User: The target is a hemerythrin HHE cation binding domain-containing protein from Alphaproteobacteria.

Target sequence: MRGGERLQSGSAWEGGSRPDGGISKIGDACRSCLEQAIRKFETNHGRILTACEELEGLADGLPALPTNGSHLRLARRMGALLRDVHAEEEREILPVFASALGEEAVRDSVATLTEEHRTDEAFADEVCEVLMEWIAGERHHDAATLGYMLRGLFDNLRRHTARERDQLIGPACRRLASG

Starting minibinder sequence: SAERAAFLRYLSAYLEDIRRRIEEGLGDTPAEVALDLEYGRQIMRRFMRNQGNDNDDDADAEYDALAARYF

This is the structural model for those sequences.
């Protein structure tokens, strides 16, 4: 609470001249929430990017079957990983960014990112099913097709995380630095 | 066959990796381990069906014997 008047809590209304209309500083509780949300985002991006490295390694080794068990575990866990990360972002992370950066300012980004969550989840399910078929010897697709699907998936996930960094994390870090 | 032997080596490596993660305390819960083990069972069933054996009881017996080497 600053200085008693309207400093003015998330309003961008009319701008008007105001000594207190320049309250641009994020409050201590709001700053702490945004910093925590950034850390959660970055932790989740690390989990996603690690999975991308595993997908890339698998694609690079085709048509050979991997000699370790990590790829089968990845195939089982990929859908749950994405759904857990996306649910946390949608419920706990994105709202904090919207509050800190302005609802209207991030509305289109949040909508696009949320839509991409659904399409990436569906694509991951499809890719992992084809991978399971390949592992089980069901050669409904050739190695080139599976490789294309694996690369499409990790490319999409890398691009999505990069967009979240550019459109949300970057601006939030600049906001924190300025205030 | 060579294909069967390669598949069983792969599935054995998967089971060994599950055991290793438990031994190293890498944070897998009992529920996650159970899901990983069930997934391996489904893969064995699919492999055996692809080899012409639709009897999942046979696949389960082989899977249980294989998993017993690690658990």
């Amino acid at each position: 609470m600053r200085g008693g008047e309207r400093l003015q809590s998330g309003s961008a209304w009319e701008g008007g001249s105001r000594p207190d209309g320049g309250i641009s500083k994020i409050g201590d509780a709001c700053r702490s929430c945004l910093e925590q949300a950034i850390r959660k985002f970055e932790t989740n991006h690390g989990r996603i990017l690690t999975a991308c490295e595993e997908l890339e390694g698998l694609a690079d080794g085709l048509p050979a079957l991997p000699t370790n068990g990590s790829h089968l575990r990845l195939a089982r866990r990929m859908g749950a990983l994405l759904r857990d990360v996306h649910a946390e972002e949608e419920r706990e992370i994105l709202p904090v960014f919207a509050s800190a950066l302005g609802e209207e300012a991030v509305r289109d980004s949040v909508a696009t990112l949320t839509e991409e969550h659904r399409t990436d989840e569906a694509f991951a399910d499809e890719v992992c099913e084809v991978l399971m078929e390949w592992i089980a010897g069901e050669r409904h697709h050739d190695a080139a097709t599976l490789g294309y699907m694996l690369r499409g998936l990790f490319d999409n996930l890398r691009r999505h995380t990069a967009r979240e960094r550019d459109q949300l994390i970057g601006p939030a870090c600049r906001r924190l630095a300025s205030g | 066959s060579a294909e069967r032997a390669a598949f069983l080596r792969y599935l054995s490596a998967y089971l060994e990796d599950i055991r290793r993660r438990i031994e190293e305390g890498l944070g897998d819960t009992p529920a996650e381990v159970a899901l990983d083990l069930e997934y391996g069972r489904q893969i064995m069933r699919r492999f055996m069906r692809n080899q012409g054996n639709d009897n999942d009881d046979d696949a389960d017996a082989e899977y249980d014997a294989l998993a017993a080497r690690y658990f």

Model: All structures and binding effects discussed here are computed predictions, and none is an experimental measurement.

User: Does R9Q in the binder improve complementarity with the target?

Model: No, predicted binding is essentially unchanged. Neither arginine nor glutamine at this position in the binder's first helix keeps a steady contact with the target, so removing the charge probably costs and earns little. The starting design remains the parent sequence.

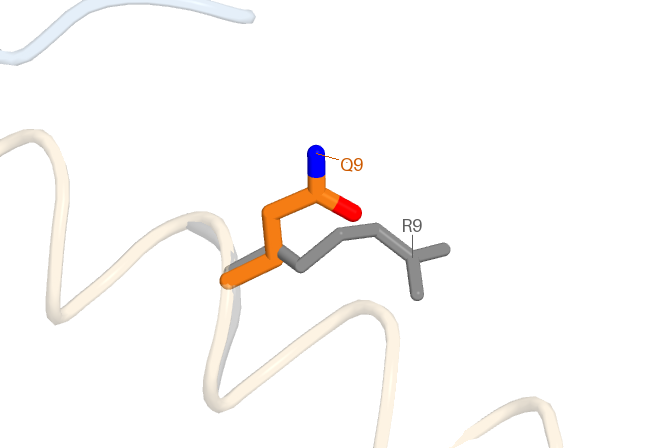
R9Q has no target residue near enough to draw; close-ups show the old side chain in gray, the new in orange and target residues in blue. Only one of the repeated predictions is pictured each time, with dashes for its possible hydrogen bonds; the text goes by what most predictions agree on, which may be fewer bonds.

User: Is a design with D36T, Y39Q and R46W likely to gain or lose affinity?

Model: It is likely to lose a great deal. All three lie in the binder's second helix. In the parent, Asp36 forms salt bridges with target Arg76 and Arg77, Tyr39 rests against target Leu72, Ala75, Arg76 and Met132, and Arg46 pairs with target Glu129 and Glu138. The variant has no reliable placement on the target. Removing charge pairs and an aromatic ring together may be too much, but no single change can be blamed.

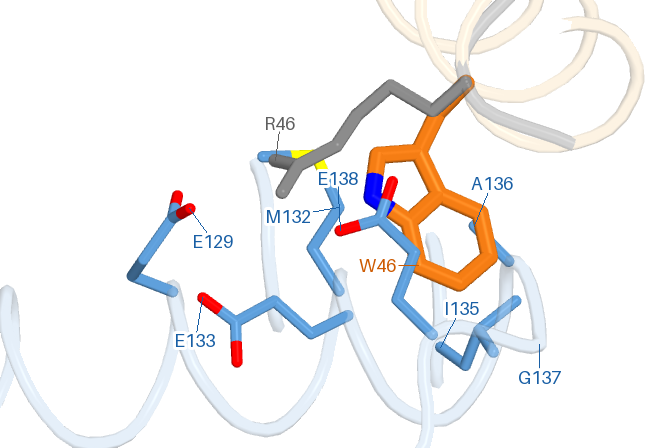
R46W, overlaid on the parent's pose, is shown with target Glu129, Met132 and Glu133 and the stretch from Ile135 to Glu138.

User: How does a design with Y14H, E32L and Y39F stack up against the parent sequence?

Model: Far behind it in predicted binding. The parent's Tyr14, in the first helix, lies against target Gly69, Leu72 and Arg73, and its Glu32, in the second, pairs with target Arg76 and Arg77. Histidine offers a smaller, more polar ring, leucine cannot form salt bridges, and phenylalanine lacks Tyr39's hydroxyl. The modelled complex is too uncertain to show which matters, and the parent stays.

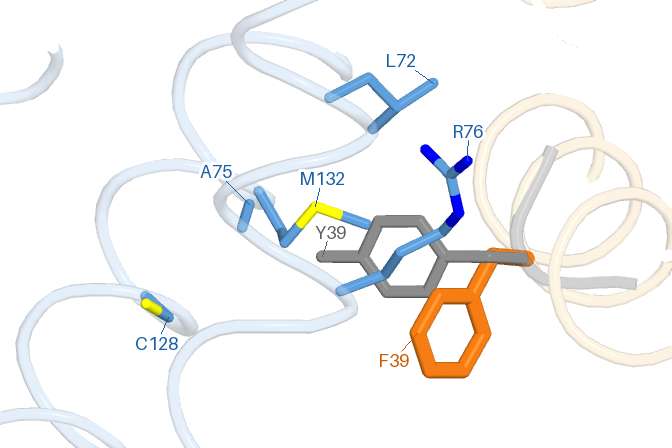
Y39F is shown with target Leu72, Ala75, Arg76, Cys128 and Met132.

User: How would Y10A, Y39F and R46M change the interaction with the target?

Model: They are predicted to strengthen it greatly. Binder Tyr10, in the first helix, touches target Pro66, Leu72 and Ile135 and hydrogen bonds to the Leu72 backbone, whereas the much smaller Ala10 meets Leu65. Phe39 keeps the ring against target Leu72, Arg76 and Met132, and trades Ala75 for Cys128. Met46 gives up the arginine's salt bridges and lies against target Glu133 and Ala136.

Binder Phe7 also reaches target Ile135, while Glu32 loses its bridge to target Arg76. Less bulk at 10 and less polarity at 39 and 46 may let the helices settle better, though the credit cannot be divided. This design becomes the parent sequence.

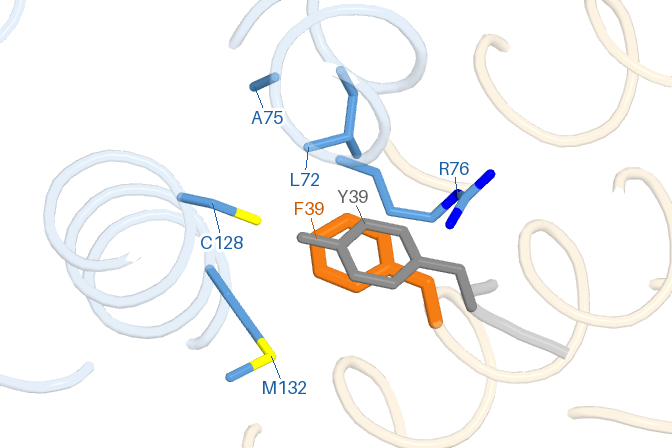
Y39F is drawn among target Leu72, Ala75, Arg76, Cys128 and Met132.

User: Does D17E improve the fit at the interface?

Model: No, modelled binding stays about the same. Asp17, in the binder's first helix, touches target Gly69 and Ser70 and forms a salt bridge with Arg73. The longer glutamate keeps the touches but loses the bridge. Binder Asp28 and Asp36 pair with that arginine instead, which may compensate. The parent keeps Asp17.

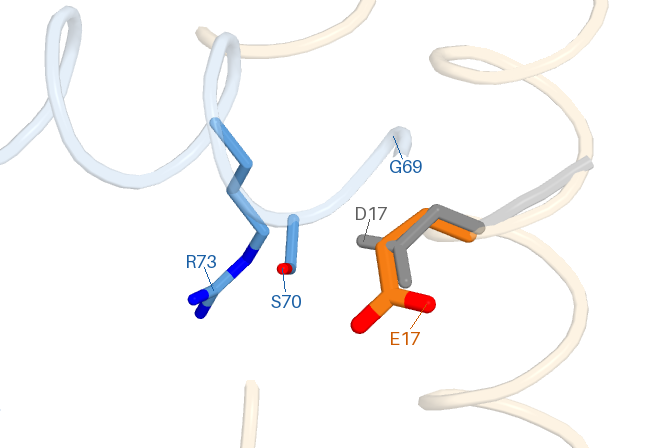
D17E is shown beside target Gly69, Ser70 and Arg73.

User: Would you expect A13T, F39W and I43M together to gain or lose affinity?

Model: I would expect them to lose affinity. Binder Thr13 touches target Thr67 just as alanine does. Trp39 still meets target Leu72, Arg76 and Met132, with Ala75 replacing Cys128. Met43, a helical turn further along, leaves target Leu72, keeps Met132 and reaches Ile135 and Ala136. The larger side chains may fit this nonpolar patch less snugly, but the contacts give no clear cause. None is kept.

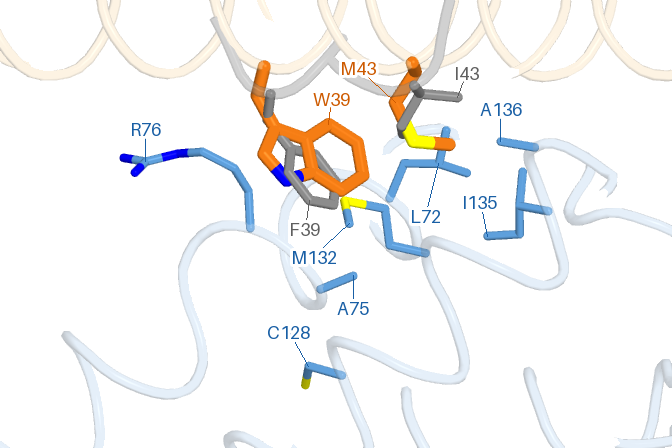
F39W and I43M are shown with target Leu72, Ala75, Arg76, Cys128, Met132, Ile135 and Ala136.

User: Where does a design with A10M, F39D and N50H stand relative to the parent?

Model: Behind it, by prediction. Binder Met10 reaches target Thr67, Gly69 and His71 in place of Leu65. Asp39 forms a salt bridge with target Arg76 but gives up the ring's contacts with Leu72, Cys128 and Met132. In the second helix, Asn50 hydrogen bonds to the target backbone at Ala136, while His50 does so at Gly137. Lost nonpolar contact at 39 is a plausible cause, though this design does not isolate it. The parent stays.

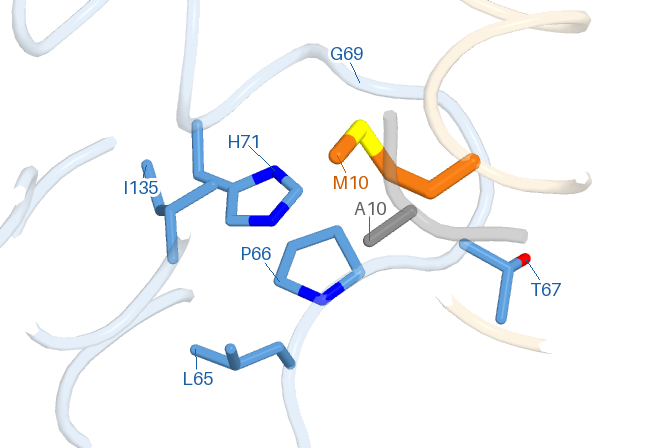
A10M is shown with target Leu65, Pro66, Thr67, Gly69, His71 and Ile135.

User: What would D17W, D36M and N50Y do to the interaction?

Model: They would weaken it severely in the prediction, which finds no dependable binding arrangement. The parent's Asp17 pairs with target Arg73, its Asp36 with Arg76 and Arg77, and its Asn50 bonds to the Ala136 backbone. Larger, uncharged replacements probably suit this arginine-rich surface poorly, although their separate effects are unknown. The parent is retained.

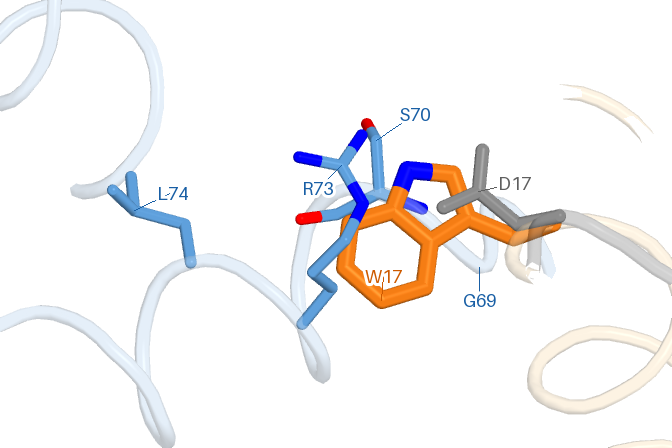
D17W, overlaid on the parent's pose, is shown with target Gly69, Ser70, Arg73 and Leu74.

User: Does N50L alone improve complementarity?

Model: No, computed binding is about level. Leucine's side chain cannot make binder Asn50's hydrogen bond to the backbone of target Ala136, but it nestles against Ala136, Gly137 and Glu138. That contact may offset the loss, or the bond may contribute little. Asn50 stays.

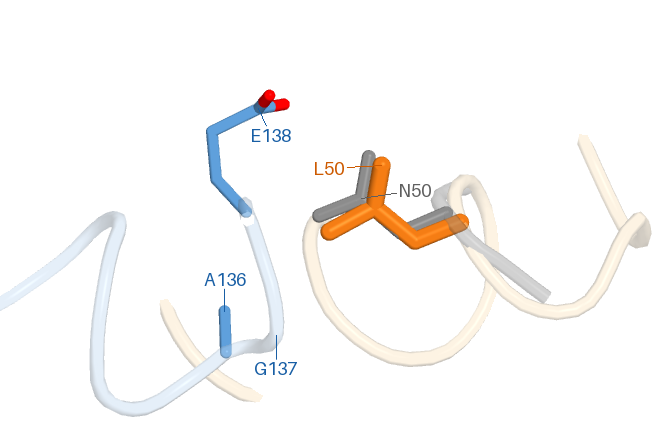
N50L is shown beside target Ala136, Gly137 and Glu138.

User: Is A10I likely to gain or lose affinity?

Model: Likely neither; affinity probably holds. Binder Ala10 contacts target Leu65, while isoleucine only grazes Pro66, Thr67, Gly69, His71 and Leu72. Nearby, binder Ala13 shifts from target Thr67 to Asn68, and Phe7 leaves target Ile135. The extra nonpolar bulk seems to find no snug seat along this target loop, and the parent keeps alanine.

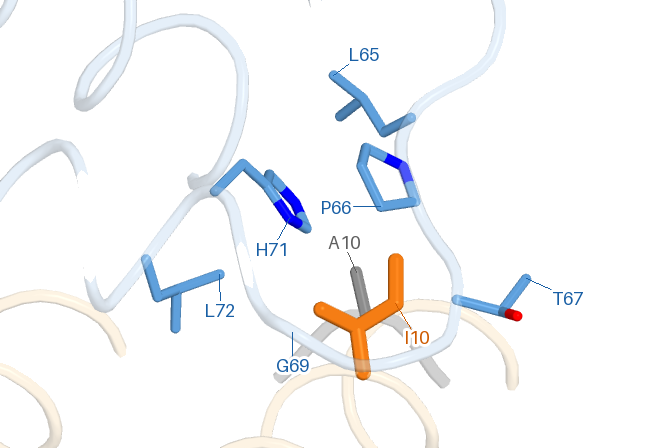
A10I is shown with target Leu65, Pro66, Thr67, Gly69, His71 and Leu72.

User: How does a design with R21K, D36V and F39L compare with the parent?

Model: It is predicted to fall far behind, with no trustworthy docked structure. The parent's Arg21, in the first helix, sits near the like charges of target Arg73 and Arg77, and lysine keeps that positive charge. Valine cannot make Asp36's salt bridges, and leucine replaces Phe39's flat ring with a smaller, branched group. Either loss could matter. The parent stands.

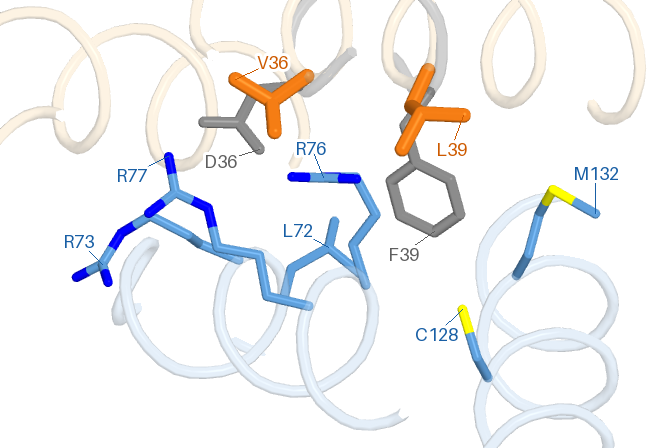
F39L and D36V, overlaid on the parent's pose, are shown with target Leu72, Arg73, Arg76, Arg77, Cys128 and Met132.

User: How would D17H affect the interaction?

Model: It likely wouldn't change it. Binder His17 keeps aspartate's contacts with target Gly69 and Ser70, and leans against Arg73 without a salt bridge. Together with D17E, this suggests that the bridge from position 17 is dispensable. The change is not carried forward.

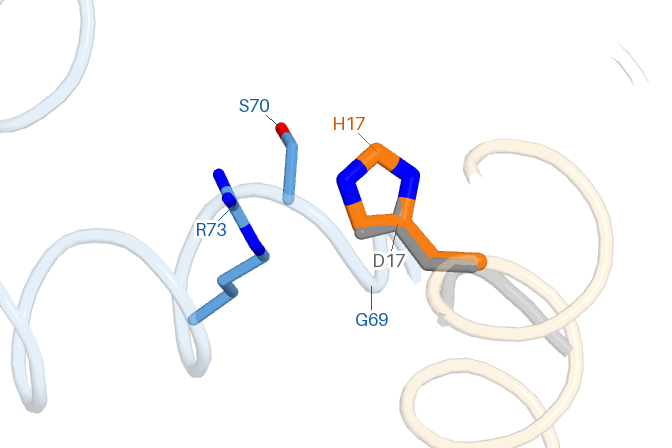
D17H is shown beside target Gly69, Ser70 and Arg73.

User: Do D17T, D36N and N50M make the interface more complementary?

Model: No, predicted binding worsens sharply. Binder Thr17 hydrogen bonds to target Arg73 in place of a salt bridge. Asn36 hydrogen bonds to target Arg76, replacing the bridges to Arg76 and Arg77. Met50 loses the backbone bond and touches target Glu138. Since positions 17 and 50 tolerate other single changes, the lost charge at 36 is the leading suspect, though it is not tested alone. The parent stays.

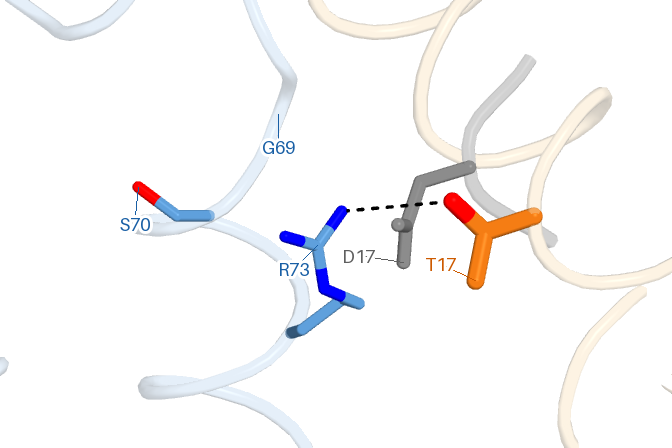
D17T is shown beside target Gly69, Ser70 and Arg73.

User: Should F39D on its own gain or lose affinity?

Model: It is expected to lose heavily. Binder Phe39 spans target Leu72, Arg76, Cys128 and Met132, whereas aspartate only touches Arg76, here without a salt bridge. This single change isolates position 39, and suggests that a short, charged side chain cannot replace a ring covering the nonpolar patch. Phe39 is kept.

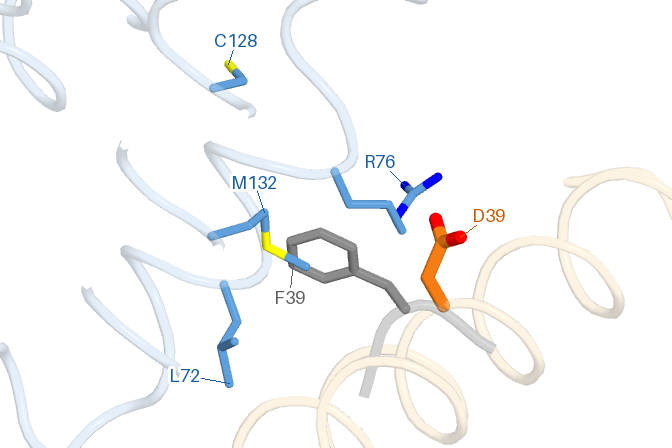
F39D is shown with target Leu72, Arg76, Cys128 and Met132.

User: How does A10S stack up against the parent sequence?

Model: Ahead of it in predicted binding. Alanine's contact with target Leu65 gives way to a hydrogen bond from binder Ser10 to the backbone of target Pro66. Serine stays small while adding a hydroxyl, which plausibly suits an exposed loop backbone. Binder Asp28 also gains a salt bridge with target Arg73, and Phe39 picks up target Ala75, although Phe7 leaves target Ile135. This design becomes the parent sequence.

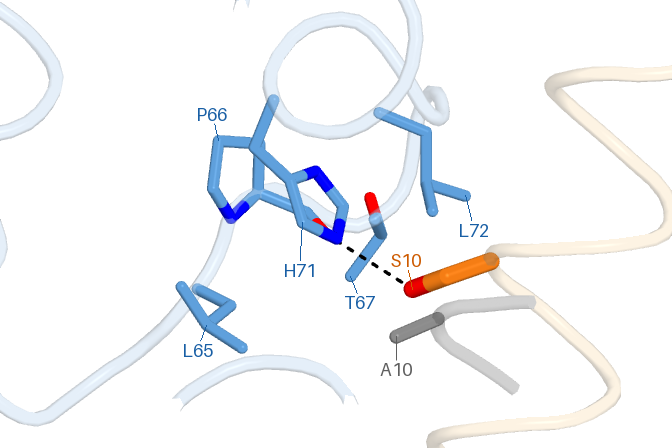
A10S is shown with target Leu65, Pro66, Thr67, His71 and Leu72.

User: How would R9Q, L11M and L35E change the interaction?

Model: They likely wouldn't change it much. In the parent, binder Arg9, Leu11 and Leu35 only brush target Thr67, Leu72 and Arg76, respectively. Each replacement makes firmer contact with the same partner, and Glu35, in the second helix, adds a salt bridge. The contacts do not explain why no predicted gain follows. The parent is unchanged.

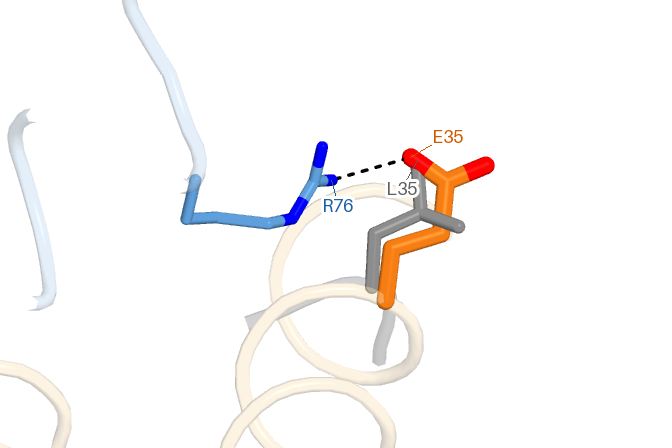
L35E is shown beside target Arg76.

User: Which design is best overall, and what does this target want from a binder?

Model: The best carries Y10S, Y39F and R46M. It is predicted to bind far better than the starting design, with a confidently modelled interface.

Final sequence: SAERAAFLRSLSAYLEDIRRRIEEGLGDTPAEVALDLEFGRQIMRMFMRNQGNDNDDDADAEYDALAARYF

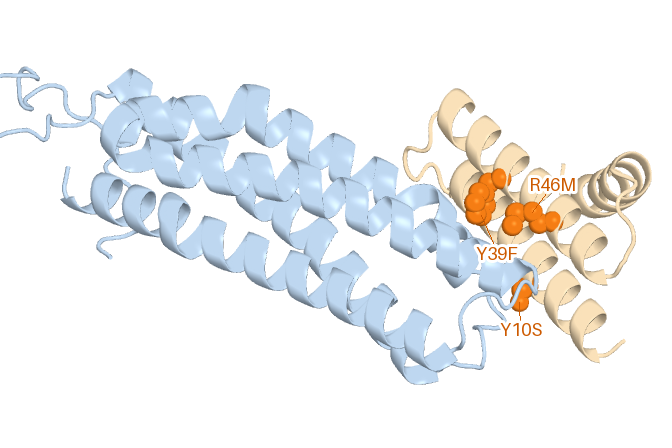
The final complex shows the target in pale blue, the binder in pale orange and the side chains that differ from the start as orange spheres.

The predictions favor a nonpolar center, with binder Phe39 and Ile43 against target Leu72 and Met132, extended by Met46 and Phe47 at target Ala136. Binder Tyr14 also covers target Leu72 and Arg73. Beside this center, they favor acidic side chains facing the target's arginines: Asp36 at Arg76 and Arg77, and Asp28 at Arg73 and Arg77. At binder position 10, they favor a small hydroxyl-bearing side chain that can bond to the target's Pro66 backbone. Positions 9, 17 and 50 tolerate the single changes tried, without predicted benefit.

The predictions argue most directly against aspartate at binder position 39. They also caution against removing Asp36's charge, since every design that does so fares far worse, although always alongside other changes. Extra bulk at 10, 39 or 43 brings no predicted gain in these designs.